Nanobody design against Sutterellaceae dihydroneopterin aldolase

The target is dihydroneopterin aldolase from Sutterellaceae.

Target sequence: MPWYTDSTLKNCRHIILKDIQKNMMIGAYEHEKLAPQPVVINVELFVQTSREEDCLENAYNYDEVIKAIDTVLGGGHIQLQETLVESIAQQLLENPLVQAVLVRSEKTNAYEQVKSAGVEIFKVRHDR

Starting nanobody, numbered sequentially rather than by an antibody scheme: EVQLVESGGGLVQAGGSLRLSCVASGIPLGNGATAWYRQPPGNERDWVATIDRKGTNYADSVKGRFTVSRDNAKNTLYLQMNSLEPEDTATYYCWDQVPDIWGQGTLVTVSS

The two are predicted to dock like this:
Amino acid sequence: MPWYTDSTLKNCRHIILKDIQKNMMIGAYEHEKLAPQPVVINVELFVQTSREEDCLENAYNYDEVIKAIDTVLGGGHIQLQETLVESIAQQLLENPLVQAVLVRSEKTNAYEQVKSAGVEIFKVRHDR
Amino acid sequence: EVQLVESGGGLVQAGGSLRLSCVASGIPLGNGATAWYRQPPGNERDWVATIDRKGTNYADSVKGRFTVSRDNAKNTLYLQMNSLEPEDTATYYCWDQVPDIWGQGTLVTVSS
Repeated sequence: MPWYTDSTLKNCRHIILKDIQKNMMIGAYEHEKLAPQPVVINVELFVQTSREEDCLENAYNYDEVIKAIDTVLGGGHIQLQETLVESIAQQLLENPLVQAVLVRSEKTNAYEQVKSAGVEIFKVRHDR
Repeated sequence: EVQLVESGGGLVQAGGSLRLSCVASGIPLGNGATAWYRQPPGNERDWVATIDRKGTNYADSVKGRFTVSRDNAKNTLYLQMNSLEPEDTATYYCWDQVPDIWGQGTLVTVSS
């Protein structure tokens, strides 16, 4: 079912940052601990709007997504892509207007015969 | 604004040494990994060395000859290159994981 039919999300603004390209230290294998590798990150946000003026005046600042990723990467080497996407999602949900996030991470150079390998999560705010 | 600036490149004879510097402005180094890469003429950009909070790592081709270090107080990344070989001829770039930016590069030419 599309998100716009969900009673919790249908009145949210859907914000999309597609194919955020990052070089990062990530992975549990020894060769991954030596050098950075390319990762593509996709983020979708569902931001609550209470009024038209609030959305127009204070459109969600897309820079907040980039800042969240940078904050997570500043915390040191990450072994699992699951940890990466969970940490990014947790950062983005600190903004109380963000009702749900989708975060995907894909290693594009992990396997010669595979275009990408990754993890995707969807998190919904459950606190008021 | 935010930038990385490399320096210290030049012409050197085989067996010689050079020290490269990369000065960051607009961002502090040390929030994530930083690295040196090099691009030989007509070739792809190759990883050389990485430094992060856990330590340093080197490509096999430079191990034992190159040393990466970081001075966070000067916001500067260094690459000490010893026992240089003609195969080390390249444009050397620094890279910073946070916010994932590159310097403009400094040319190193090793003559036989």

Every structure and outcome here is a computed prediction, and no binding has been measured.

Mutant 1. Trp95Asn/Val98Leu/Asp100Tyr ranks far lower than the starting design, which remains the current lead. In the starting CDR3, Trp95 lies against target Asn23 and Pro36, Val98 meets Asp70 and Leu73 on a target helix, and Asp100 touches target Lys22 and hydrogen-bonds to Asn23. The mutant cannot be placed reliably on the target, and the loss cannot be assigned to any one change.

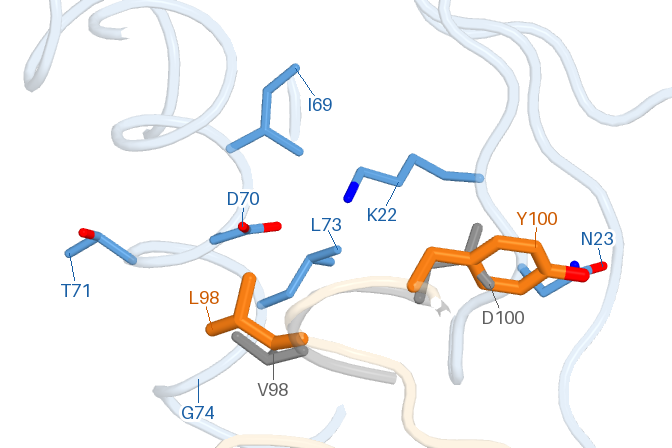
Asp100Tyr and Val98Leu laid onto the earlier pose, with old side chains gray, new ones orange and target residues, including Lys22, Asn23, Asp70 and Leu73, blue. In every panel, a dashed line is a polar contact in that particular model; the description keeps to bonds found in a majority of the models.

Mutant 2. Arg53Val/Asp100Gly is predicted to weaken binding greatly. In the current lead, Arg53 of CDR2 hydrogen-bonds to the backbone of target Gly75, while Asp100 bonds to both backbone and side chain of target Asn23. Neither valine nor glycine has a side chain capable of such bonds, which may be why no dependable complex emerges.

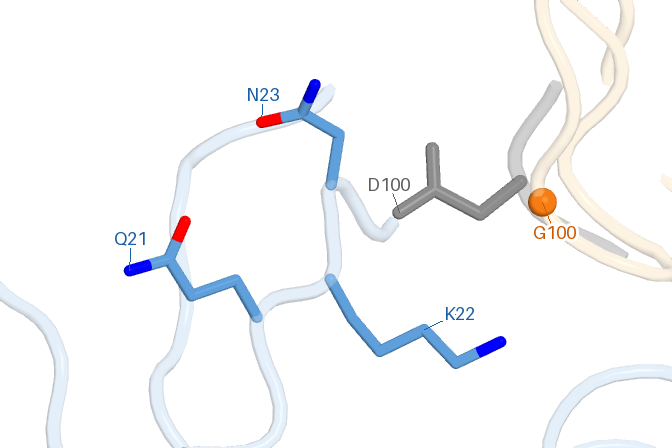
Asp100Gly beside target Gln21, Lys22 and Asn23.

Mutant 3. Asp52Glu/Arg53Ala/Pro99Glu scores far below the current lead. Binder Asp52 only grazes target Met25, but Arg53 bonds to target Gly75, and Pro99 makes a backbone hydrogen bond to target Lys22. With all three replaced, the binding position is uncertain and their effects cannot be separated.

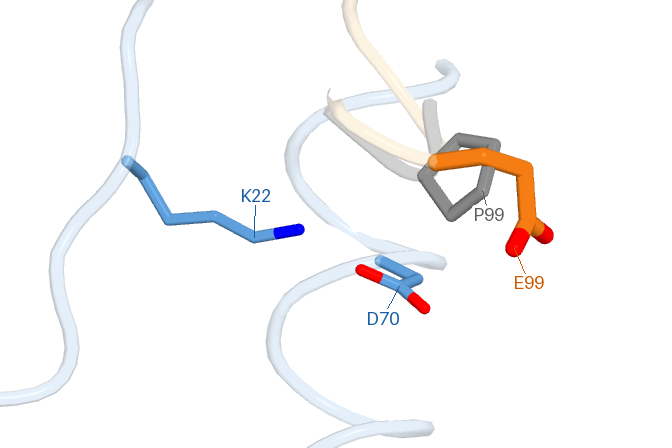
Pro99Glu with target Lys22 and Asp70.

Mutant 4. Trp95Ser/Val98Tyr/Pro99Asp is computed to be highly unfavorable. Serine gives up the broad ring that covers target Asn23 and Pro36, tyrosine adds bulk where valine meets the target helix, and aspartate removes proline's restraint on CDR3. Any of these could account for the lack of a convincing fit.

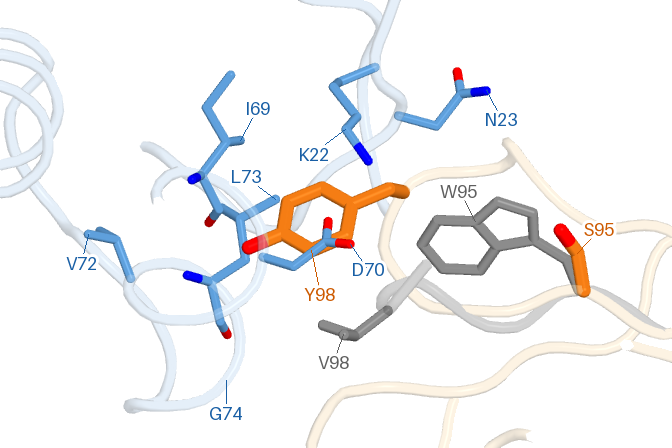
Val98Tyr and Trp95Ser laid onto the earlier pose, near target Asn23, Asp70 and Leu73.

Mutant 5. Arg53Asp is predicted to strengthen binding and becomes the current lead. In place of arginine's bond to target Gly75, aspartate rests against target Gly76 and hydrogen-bonds to the backbone of His77. Neighboring binder Lys54 also gains contact with His77. A short side chain that accepts hydrogen bonds may suit the exposed backbone of this glycine-rich stretch better than a long donor.

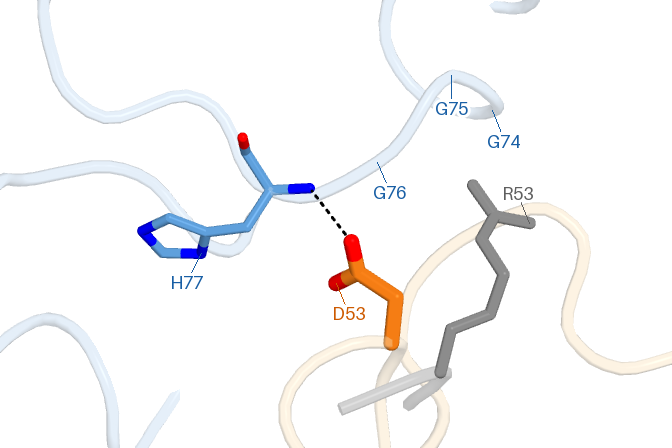
Arg53Asp beside target Gly74, Gly75, Gly76 and His77.

Mutant 6. Asp53Ser/Val98Leu ranks far lower than the current lead. Ser53 makes no lasting contact, and Leu98 keeps target Leu73 but loses Asp70. The disturbance spreads: binder Lys54 leaves target His77, and binder Asn57 and Gln97 lose their hydrogen bonds to the backbones of target Lys33 and Leu73, respectively. This suggests a shift in how the nanobody sits, for which either change could be responsible.

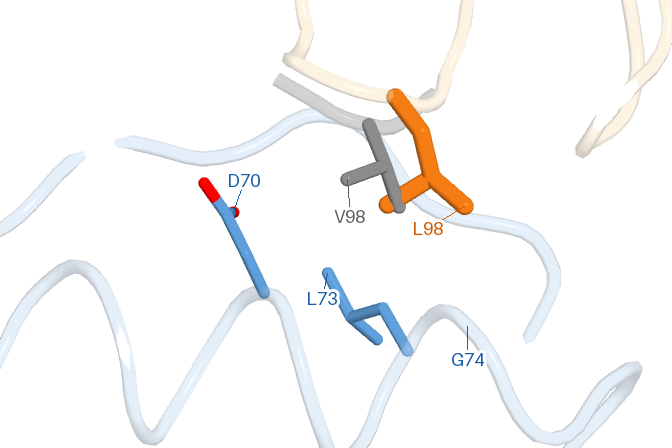
Val98Leu with target Asp70, Leu73 and Gly74.

Mutant 7. Asp100Gln scores below the current lead. Glutamine preserves the contacts with target Lys22 and Asn23, including the bond to the Asn23 backbone. Elsewhere, binder Tyr37 parts from target Pro36, Lys54 from target His77, and Pro99 loses its bond to target Lys22. The local contacts do not explain the drop, though removing a negative charge beside a lysine is a plausible cause.

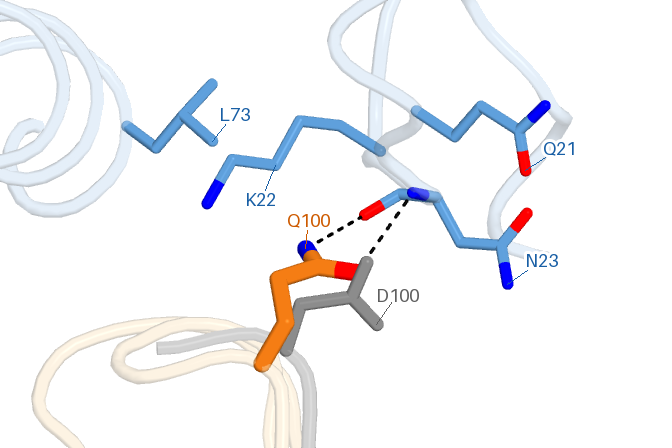
Asp100Gln with target Gln21, Lys22, Asn23 and Leu73.

Mutant 8. Asn57Arg/Asp100Glu ranks higher than the current lead, and both changes are carried forward with Asp53. Arg57 in CDR2 keeps asparagine's contact with target Leu34 and its bond to the Lys33 backbone. Glu100 retains the charge and contacts of aspartate and restores a bond to the target Asn23 side chain, present at the start but absent from the preceding lead. The gain comes despite losing the contacts of binder Lys54 with target His77 and binder Pro99 with target Lys22, and neither change can be credited alone.

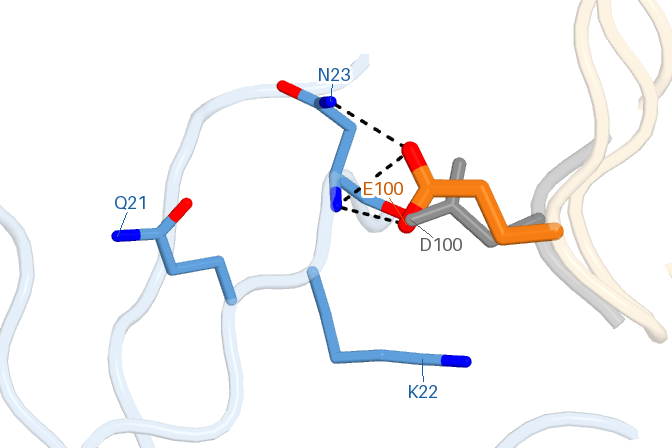
Asp100Glu beside target Gln21, Lys22 and Asn23.

Mutant 9. Thr50Tyr is predicted to diminish binding sharply. Thr50 in CDR2 sits against target Met25 and hydrogen-bonds to the backbone of Leu34. Tyrosine also has a hydroxyl, but carries it at the far end of a large ring that probably does not fit here. The mutant has no trustworthy placement.

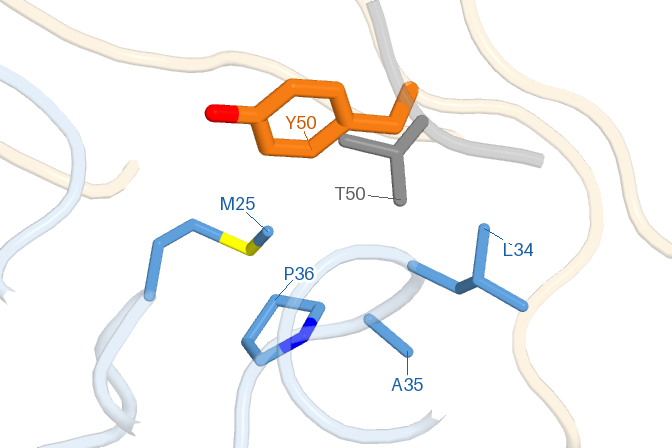
Thr50Tyr among target Met25, Leu34, Ala35 and Pro36.

Mutant 10. Arg57Glu is computed to be unfavorable relative to the current lead. Glutamate still lies against target Leu34 but loses the hydrogen bond to the Lys33 backbone. Arginine and asparagine can both donate to a backbone carbonyl and glutamate cannot, so this position appears to prefer a donor.

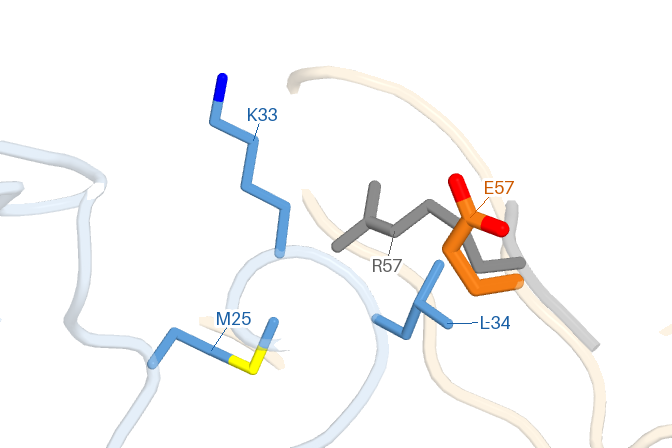
Arg57Glu with target Met25, Lys33 and Leu34.

Mutant 11. With Ala33Glu, the design scores far below the current lead. Ala33 in CDR1 sets its methyl group against target Met25, whereas the mutant finds no well-defined position. A longer, charged side chain is probably hard to accommodate against this nonpolar residue.

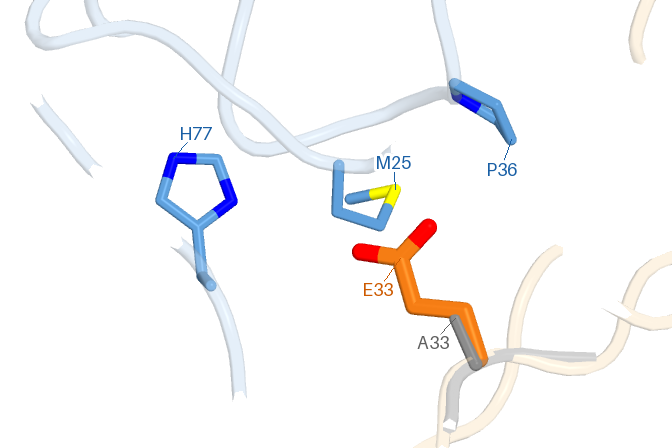
Ala33Glu laid onto the earlier pose, with target Met25, Pro36 and His77.

Mutant 12. Ala33Asn/Arg57Ala/Pro99Trp ranks far lower than the current lead. It puts a larger polar group by target Met25, removes the side chain that bonds to target Lys33, and replaces a proline that only brushes target Asp70 with a bulky ring system. The modelled complex is too uncertain to show which matters most.

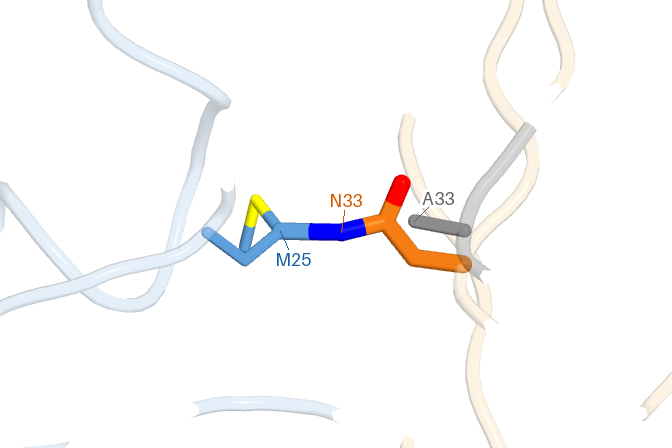
Ala33Asn beside target Met25.

Mutant 13. Arg57Asn/Glu100Leu is predicted to weaken binding severely, and no reliable arrangement is found. Asn57 engages target Lys33 and Leu34 in an earlier lead, so suspicion falls mainly on Leu100, though it is not tested alone. Leucine offers neither side-chain hydrogen bonds to target Asn23 nor a charge to complement Lys22.

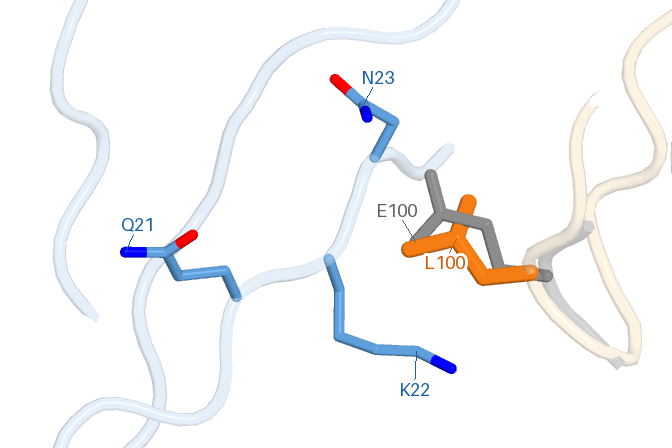
Glu100Leu laid onto the earlier pose, beside target Gln21, Lys22 and Asn23.

Mutant 14. Pro99Asp alone is computed to be strongly unfavorable. Pro99 makes only glancing contact with target Asp70 in the current lead, yet replacing it leaves the binding position unresolved. Proline may hold CDR3 in shape, which would fit the poor showing of every mutant that replaces it. An acid here might also repel Asp70.

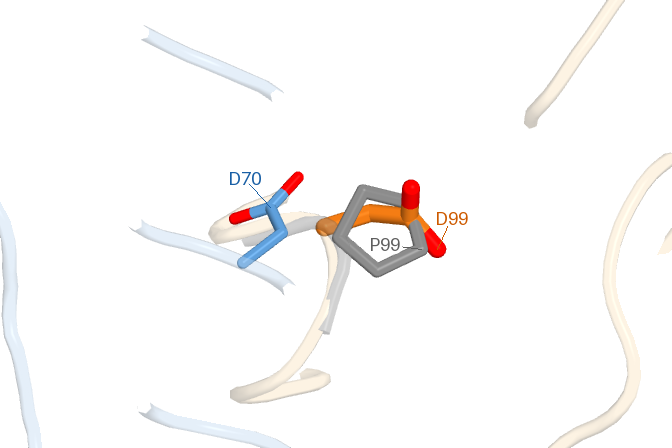
Pro99Asp laid onto the earlier pose, near target Asp70.

Mutant 15. Asn31Lys scores about level with the current lead and is not kept. Both asparagine and lysine merely skim target Gly74, so this CDR1 side chain seems to contribute little to the interface.

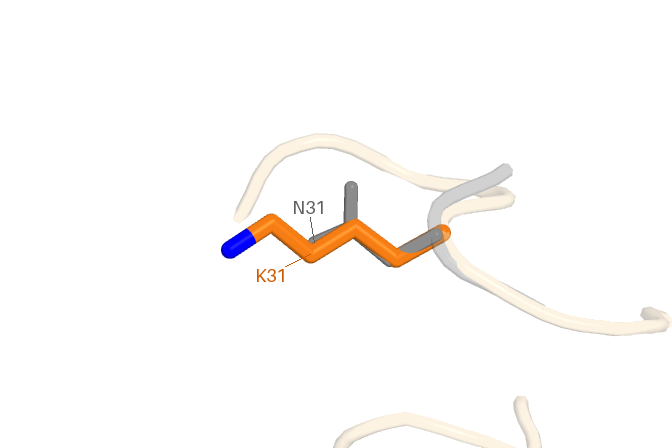
Asn31Lys, with no target residue near enough to be drawn.

Mutant 16. Pro28Thr/Gly30Ser/Gly32Thr is predicted to boost binding and becomes the current lead. None of the three original CDR1 residues holds a stable contact, and neither do Thr28 and Ser30, but Thr32 now settles against target Gly74 and Gly76. That added contact is a likely contributor, although the other changes could help by reshaping the loop.

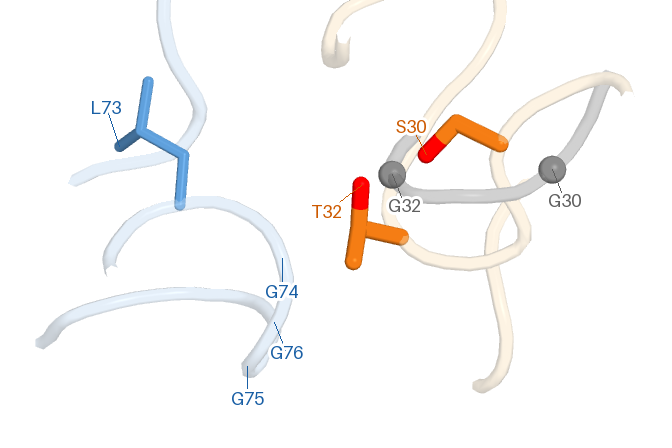
Gly32Thr and Gly30Ser with target Leu73, Gly74, Gly75 and Gly76.

The best design overall is mutant 16, which carries Pro28Thr/Gly30Ser/Gly32Thr/Arg53Asp/Asn57Arg/Asp100Glu. It ranks far higher than the start, and its interface is predicted with confidence.

Final sequence: EVQLVESGGGLVQAGGSLRLSCVASGITLSNTATAWYRQPPGNERDWVATIDDKGTRYADSVKGRFTVSRDNAKNTLYLQMNSLEPEDTATYYCWDQVPEIWGQGTLVTVSS

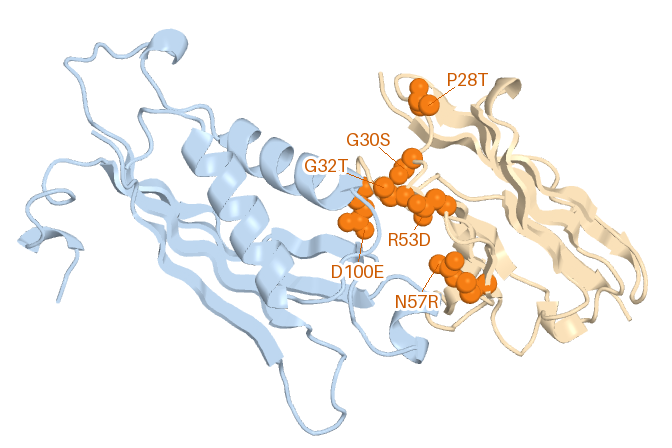
The whole final complex, with the target pale blue, the binder pale orange and side chains that differ from the start as orange spheres.

The predictions favor a binder that fits closely around target Met25 and hydrogen-bonds to the nearby target backbone. That means small side chains at binder positions 33 and 50, alanine and threonine here, and a donor such as Arg57 for target Lys33. Binder Trp47 covers target Leu34 and Ala35, Trp95 covers target Asn23 and Pro36, and Gln97 bonds to the Met25 backbone, though none of these three is probed on its own.

Beside target Lys22 and Asn23, the predictions favor an acid at binder position 100, with glutamate in the best design. Val98 meets the target helix at Asp70 and Leu73, and Thr32 lies against the glycines that follow. Aspartate is preferred to arginine at binder position 53, although its contacts do not persist in the final interface.

The changes to avoid are added bulk or charge against target Met25, loss of the donor at binder position 57, a neutral residue at 100, and replacement of Pro99, which appears to matter far more than its slight contact suggests.